The starting design is an 83-residue minibinder that lays two helices against a mostly helical patch of its target, an antitoxin SocA-like Panacea domain-containing protein from unclassified Candidatus Bathyarchaeota. All structures and binding effects described here are computed, and none has been measured.

Target sequence: MAENLDLALLLAVFSAERGIRIEGRTRIQKLVCLLQYADGIPFSFSFKPYYYGPFSDDLSDSINSLVGMRLIRETVTPTLYRSYRYDYELTEEGRRLLGRMEAQNEELTGRISRRVREYDDYNTSVLVRMAKEISGIPSIRG

Starting binder sequence: MSRAERRQEELLDAILDLFKAAGRVIDSSPAIRDATDELFDLLFAFSMSGSDTMSDESEAEMRRAFRRLRRLVREERRRRRRR

Predicted complex (target, then binder):
């Protein structure tokens, strides 16, 4: 039940033309955590402590589902030794479905897009700290 | 869980799988694209309703949209195999 809403709302997170770049997996996790806990967006992801702060396996699964549905495209580019850049962008079909969601609920989808753009100005370490503070979910420490 | 809740949950799971299959062939057919849009609209509307279950009428409508998309996807996959 809730997975369907999560997938639909997640499309709005990827509304930026250029997608999420470099460490996008970490950034996506923190962005959605903030949207869910700080901004009242009705995601239903289960966040748990992880090395880089709150992390949700079912959010990762939802991203993979959107890729499998061909609604978003993942591009993996090596950058340094063991480093990889992950870029996500809406496909043509993803943009069309997002547009249909916007027609049904412009306020909610617009709120997601606006908040994502605002969070995009913060570097990843700041987003991690914000997510920990807002959710109350710590990092894992050895 | 009631019989109706179990039936509806199975439908929603099947819809997600169908979207994946449709995505693989979506570029082949405006009809598949339109049927995907229709099913997605119904799914999103239900998801935003706040209800845990669909009414009988809503479920019937969603099942009709599901069967339409499934038929189109199956036909396209058969067409590709005959090549």
């Amino acid at each position: 039940m809730a997975e369907n809403l999560d997938l639909a709302l997640l499309l709005a997170v990827f509304s930026a033309e250029r997608g999420i770049r470099i460490e996008g997996r970490t950034r996506i996790q923190k962005l959605v955590c903030l949207l869910q806990y700080a901004d009242g967006i009705p995601f239903s992801f289960s966040f748990k402590p992880y090395y880089y702060g709150p992390f949700s396996d079912d959010l990762s699964d939802s991203i993979n589902s959107l890729v499998g549905m061909r609604l978003i495209r993942e591009t993996v580019t090596p950058t340094l030794y063991r480093s990889y850049r992950y870029d996500y962008e809406l496909t043509e079909e993803g943009r069309r479905l997002l547009g249909r969601m916007e027609a049904q609920n412009e306020e909610l989808t617009g709120r997601i897009s606006r908040r994502v753009r605002e969070y995009d100005d913060y570097n990843t370490s700041v987003l991690v700290r914000m997510a920990k503070e807002i959710s109350g979910i710590p990092s894992i420490r050895g | 869980m009631s019989r109706a809740e179990r039936r509806q949950e199975e439908l929603l799971d099947a819809i997600l799988d169908l979207f994946k299959a449709a995505g693989r062939v979506i570029d082949s057919s405006p009809a598949i694209r339109d049927a995907t849009d229709e099913l997605f609209d119904l799914l999103f509307a239900f998801s935003m309703s706040g209800s845990d279950t669909m009414s009988d009428e809503s479920e019937a409508e969603m099942r009709r949209a599901f069967r339409r998309l499934r038929r189109l996807v199956r036909e396209e996959r058969r067409r590709r195999r005959r090549r």

On the binder's first helix, L16, F19 and K20 gather around target M69. On its second helix, F40 and F44 rest against target A8 and M101, while D37 and D41 form salt bridges in a basic patch made by target R96 and R100. Each mutant is built on and compared with the parent sequence, meaning the best design so far.

The first mutant changes F to P at position 44 and ranks far worse. In the parent, this second-helix phenylalanine lies against target A8, M101, Q104 and N105. Proline removes the aromatic ring and lacks the backbone NH that a helix needs for hydrogen bonding. Either loss could explain why the mutant cannot be placed reliably on the target.

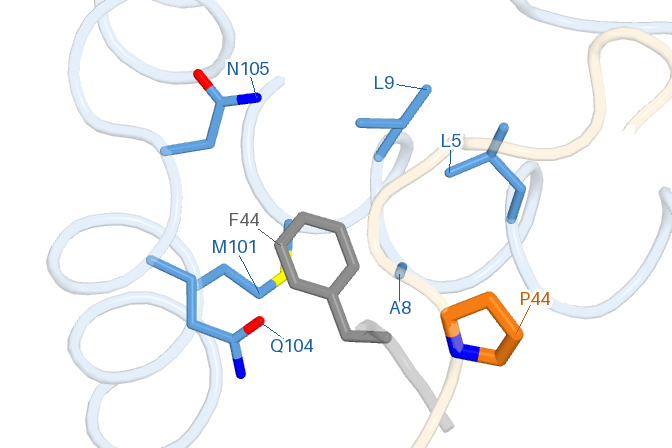
F to P at position 44, overlaid on the parent's pose near target A8 and M101, with the old side chain gray, the new one orange and target residues blue. The close-ups each come from a single predicted structure, whose polar contacts are dashed; the text goes by what most predictions agree on, which may be fewer bonds.

Changing D to F at position 37 is predicted to be very harmful. The ring lies along target E93, R96, L97 and R100, but cannot reproduce the aspartate's salt bridges to the arginines. Binder L16 also leaves target L7 and M69. In this setting, the added nonpolar contact apparently fails to repay those losses.

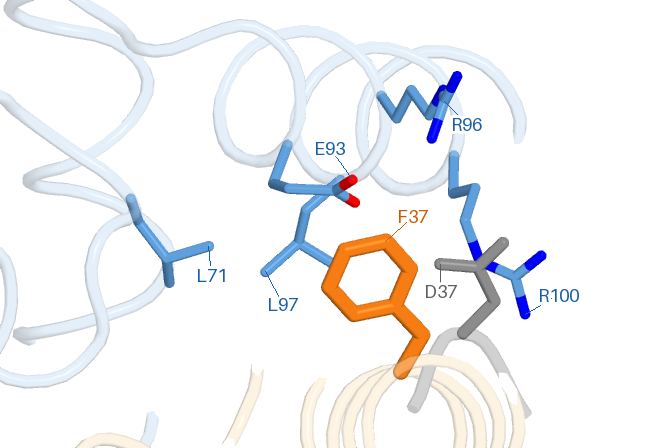
D to F at position 37, beside target E93, R96, L97 and R100.

Together, L to V at position 16, I to E at position 26 and M to I at position 48 are predicted to be harmless. The shorter valine keeps target E3 and M69 but loses L7, and the glutamate brings a like charge near target E93. Isoleucine adds target L9 and N105 to the existing L108 contact. Gains and losses may cancel, and the parent sequence stays.

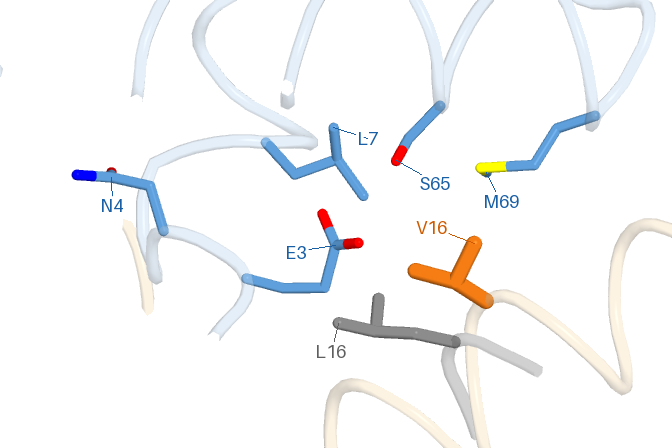
L to V at position 16, near target E3, L7 and M69.

With S to A at position 47, the ranking is essentially unchanged. Either small side chain touches target L5 from the second helix, which suggests that the serine hydroxyl contributes little in this pose. The change is not kept.

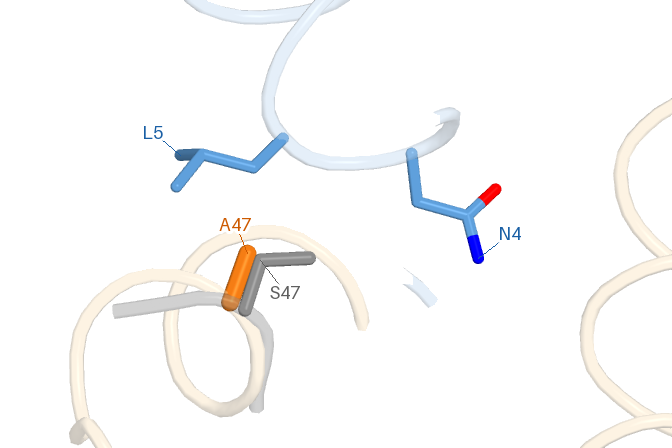
S to A at position 47, beside target N4 and L5.

A change of D to W at position 41 is predicted to diminish binding sharply. Tryptophan spreads over target R100, M101 and Q104, but the salt bridge to R100 disappears. The binder also shifts, drawing its K20 away from target S65 and G68, perhaps to accommodate the bulky ring.

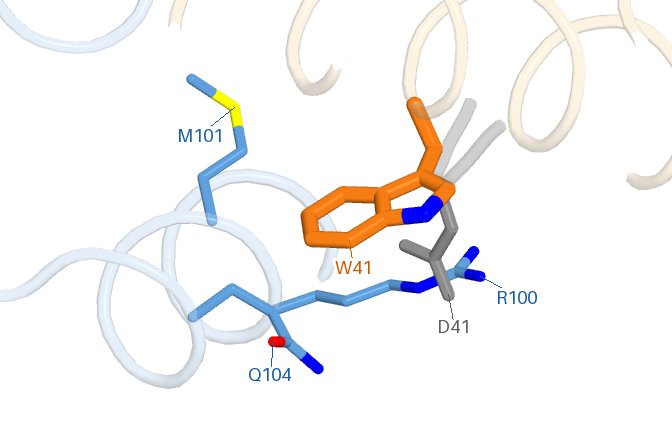
D to W at position 41, with target R100, M101 and Q104.

The next mutant combines E to V at position 9, F to Y at position 40 and L to Y at position 43, and ranks far worse. Binder Y40 forms a hydrogen bond to the backbone of target M69 but gives up target A8 and M101. Position 43 stays on target N4, while position 9 loses its faint contact with target M1. No single change can be assigned the blame.

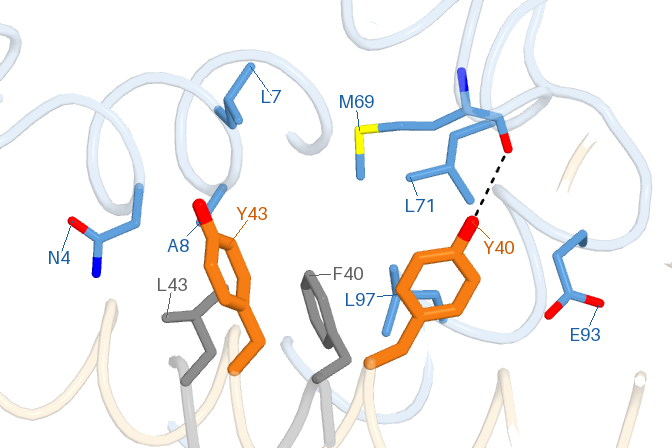
F to Y at position 40 and L to Y at position 43, near target N4, M69 and L97.

Changing L to F at position 16 is predicted to be strongly harmful. The ring retains the leucine's contacts with target E3, L7 and M69 and adds N4, while binder K20 loses target G68. These small differences do not explain so large a drop.

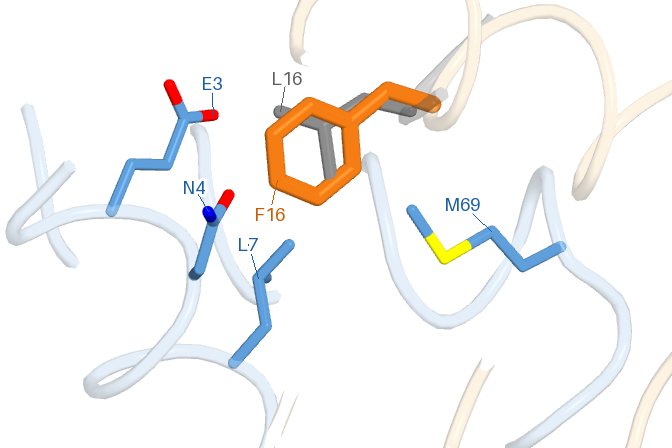
L to F at position 16, among target E3, N4, L7 and M69.

A mutant carrying L to V at position 12, R to Y at position 33 and D to N at position 37 ranks far worse. In the parent, these positions meet target M1, R96 and R100; afterward, no dependable pose emerges. Losing the aspartate's charge beside the arginines may contribute, though its effect is not isolated.

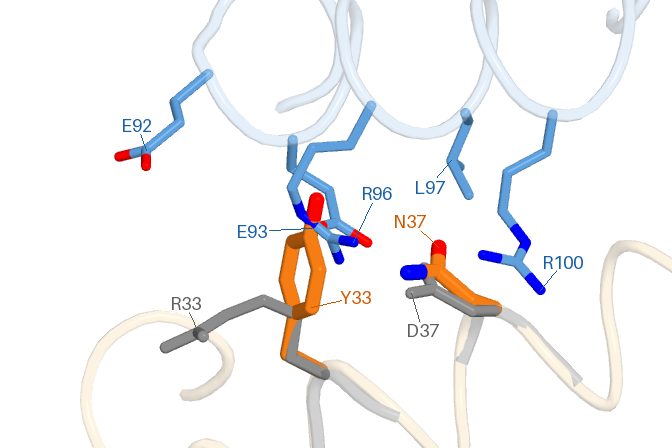
R to Y at position 33 and D to N at position 37, overlaid on the parent's pose near target R96 and R100.

On its own, F to H at position 40 is predicted to diminish binding greatly. The phenylalanine sits among target A8, L97 and M101, and with histidine the binder's placement becomes uncertain. A smaller, more polar ring probably suits these hydrophobic neighbors poorly.

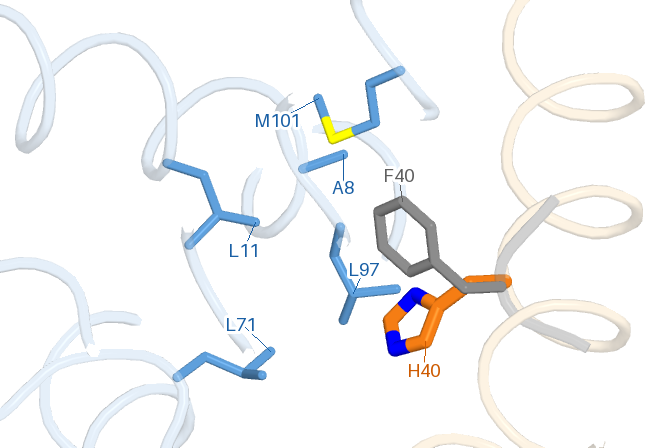
F to H at position 40, with target A8, L97 and M101.

The change of R to N at position 33 ranks worse. Asparagine still touches target R96 and removes a close pairing of positive charges, so the local contacts offer no clear reason. Its weaker preference for helices may matter, as may the separation of binder L16 from target L7.

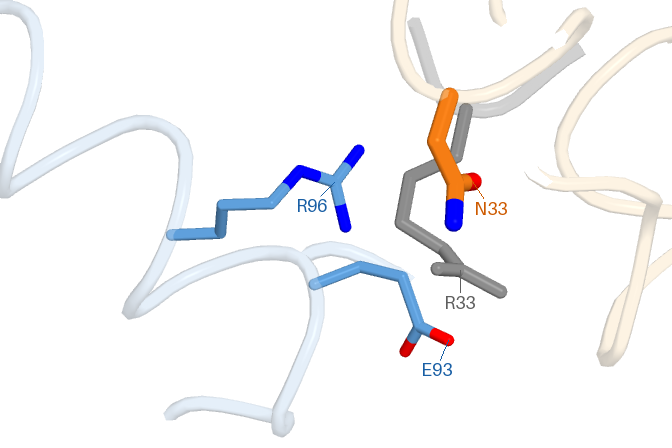
R to N at position 33, near target E93 and R96.

Combining K to Y at position 20, R to Q at position 33 and F to L at position 40 is predicted to be very harmful. The original residues touch the target around M69, R96 and L97, respectively, so both binder helices are altered at once. The resulting pose is too uncertain to trace a cause.

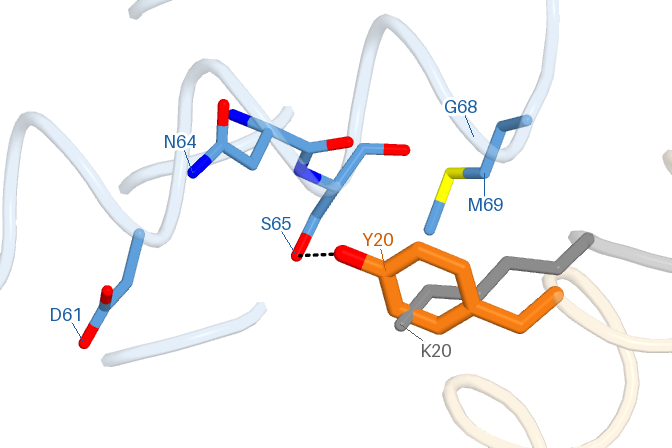
K to Y at position 20, near target S65, G68 and M69.

The mutant with D to F at position 37, L to Y at position 43 and M to I at position 48 ranks better and becomes the parent sequence. The binder settles into a shifted pose. Whereas methionine touched target L108, isoleucine nestles among target A8, M101, Q104, N105 and T109, with a backbone hydrogen bond to N105. Binder F37 rests on target E93, Y43 stays on target N4, and binder D27 gains a salt bridge to target R70.

Each of these changes has already appeared in a mutant that did not improve. Their value therefore seems to depend on the combination and its pose, and all three are carried forward.

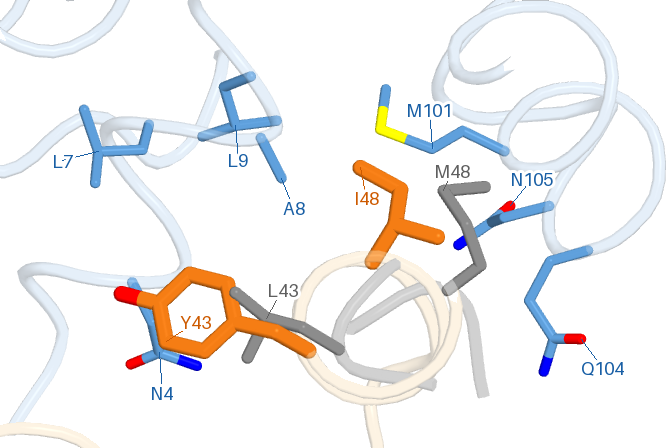
M to I at position 48 and L to Y at position 43, near target N4, M101 and N105, with the old binder overlaid on the new pose.

Against this new parent, L to N at position 16 ranks far worse. Leucine lies against target E3 and L7, whereas asparagine only grazes N4 and L7. Binder S47 also loses its hydrogen bond to target N4. A short polar amide seems a poor substitute for this nonpolar support on the first helix.

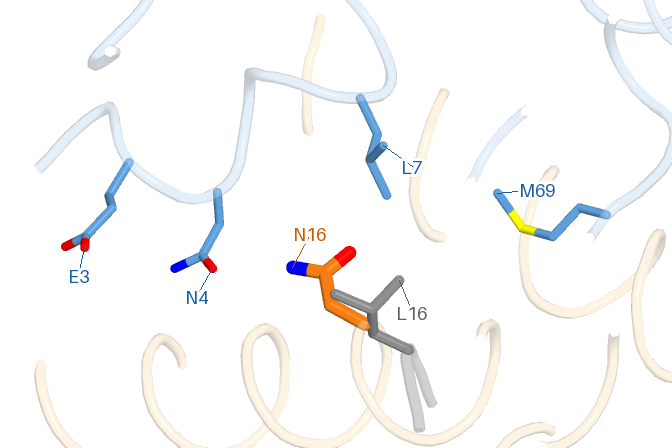
L to N at position 16, with target E3, N4 and L7.

Changing S to G at position 47 is predicted to diminish binding. In the shifted pose, serine forms a hydrogen bond with target N4, while glycine merely brushes N4 and L5. Both the missing bond and glycine's tendency to loosen a helix are plausible causes.

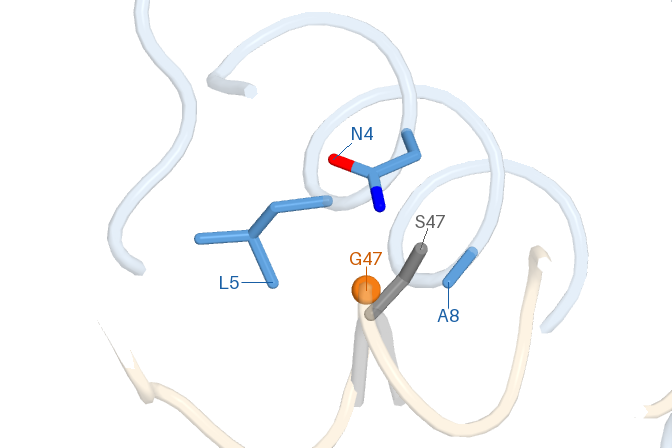
S to G at position 47, beside target N4 and L5.

Taken together, G to A at position 23, F to Y at position 37 and F to M at position 46 rank far worse. Alanine makes firmer contact with target G68, tyrosine adds a hydrogen bond to the backbone of target M69, and methionine reaches target M1. Meanwhile, binder L16 and S49 lose target E3 and Q104, respectively. The contacts do not clearly account for the size of the decline.

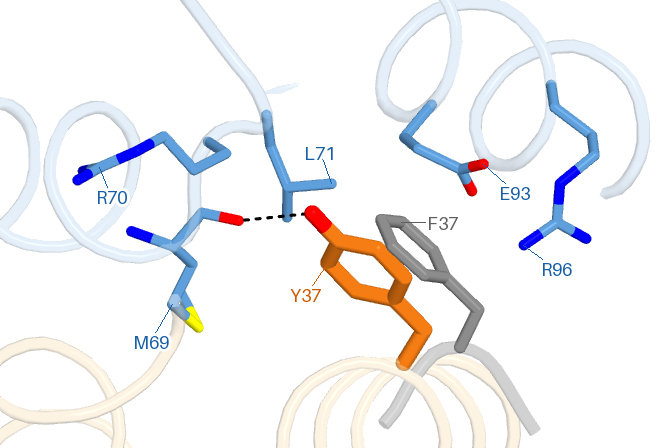
F to Y at position 37, near target M69, L71 and E93.

The change of I to V at position 48 is predicted to be harmful. Valine preserves the backbone hydrogen bond to target N105 but, being one carbon smaller, no longer reaches target A8 or T109. This suggests that filling the site matters in addition to making the bond.

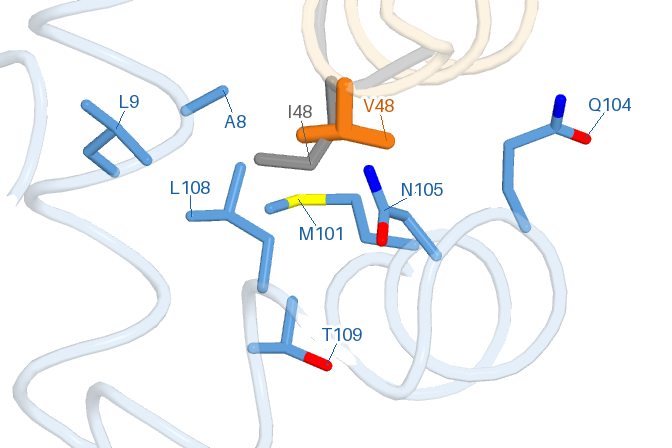
I to V at position 48, among target A8, M101, N105 and T109.

A mutant with F to L at position 19, F to L at position 40 and D to L at position 41 ranks about level with the parent and is not kept. The leucines at 19 and 40 withdraw from target M69. Binder L41 trades salt bridges with target R96 and R100 for contact with L97, while still touching R100. New hydrophobic contact may offset what is lost.

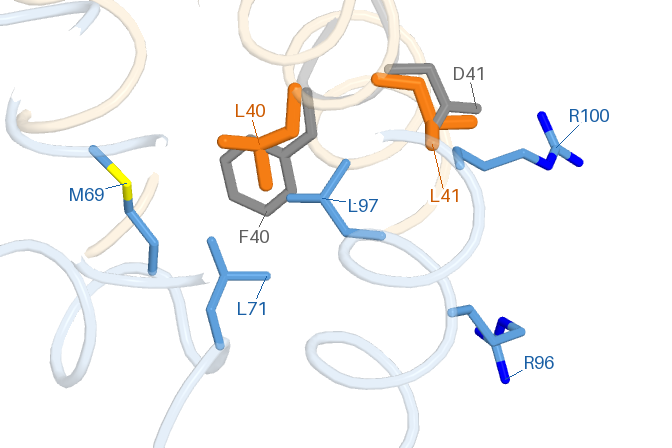
D to L at position 41 and F to L at position 40, near target L71, L97 and R100.

Changing F to Q at position 40 is predicted to boost binding, and this mutant becomes the parent sequence. Since the pose shifted, the phenylalanine has faced target M69 and L71. Glutamine keeps the L71 contact and donates a hydrogen bond to the M69 backbone, while binder F44 gains contact with that same target residue.

The different surroundings may explain why a polar residue helps now although histidine was harmful earlier. Tyrosines at binder positions 40 and 37 reached the same backbone in poorly ranked combinations, so this bond alone is no guarantee.

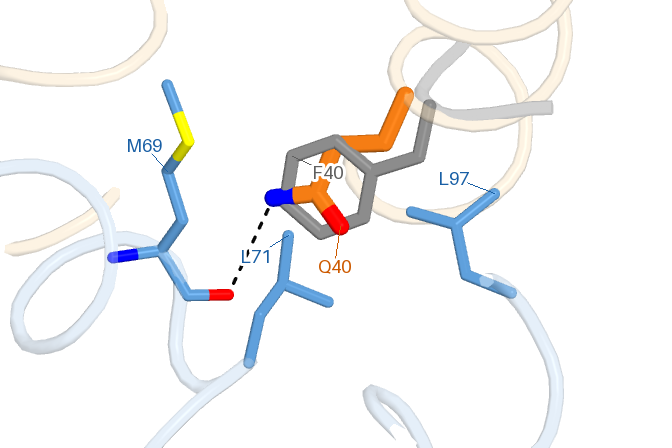
F to Q at position 40, with target M69, L71 and L97.

The change of I to M at position 26 is predicted to be harmless but brings no gain. Both hydrophobic side chains lean from the first helix onto R70 in a target loop, a contact that seems to accept either shape. The parent sequence is retained.

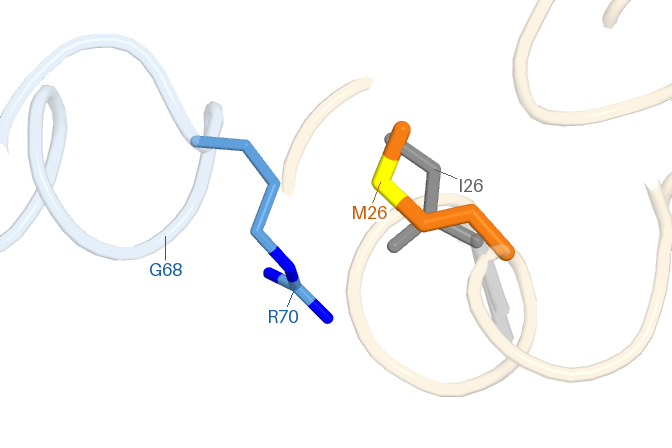
I to M at position 26, near target G68 and R70.

The best design overall carries D to F at position 37, F to Q at position 40, L to Y at position 43 and M to I at position 48. It ranks far better than the starting design, and its interface is predicted with confidence.

Final binder sequence: MSRAERRQEELLDAILDLFKAAGRVIDSSPAIRDATFELQDLYFAFSISGSDTMSDESEAEMRRAFRRLRRLVREERRRRRRR

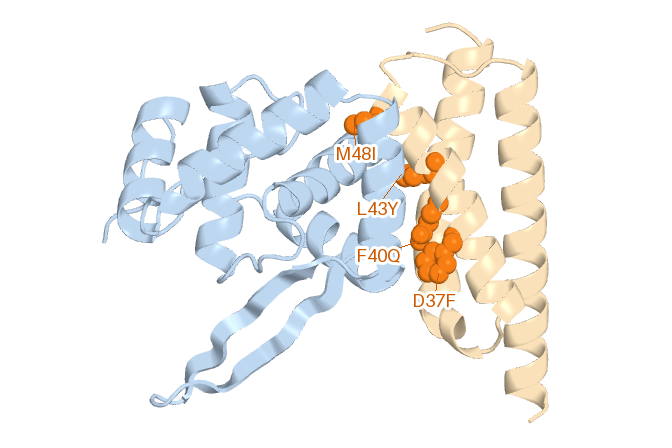
The whole final complex, with the target pale blue, the binder pale orange and side chains that differ from the start shown as orange spheres.

For this target, the predictions favor a hydrophobic anchor on the binder's second helix. Aromatic F44 fills a site lined by target L7, A8, L11, L66, M69, L71, L97 and M101, with isoleucine, in preference to valine, beside it at position 48. Around this core they favor hydrogen bonds from binder Q40 to the target M69 backbone and from binder S47 to target N4. The rings at positions 37 and 43 are supported only in combination with I48. Binder D27 and D41 pair with target R70 and R96, although the charge at 41 is dispensable in one combination. On the first helix, position 16 appears to prefer a medium-sized aliphatic residue, while position 26 accepts isoleucine or methionine.

The predictions disfavor proline at 44, glycine at 47 and asparagine at 16, along with phenylalanine at 16, histidine at 40 and tryptophan at 41 in the starting pose. They favor choosing each side chain for the neighbors it has in the current pose, since added contacts alone often fail to improve the ranking.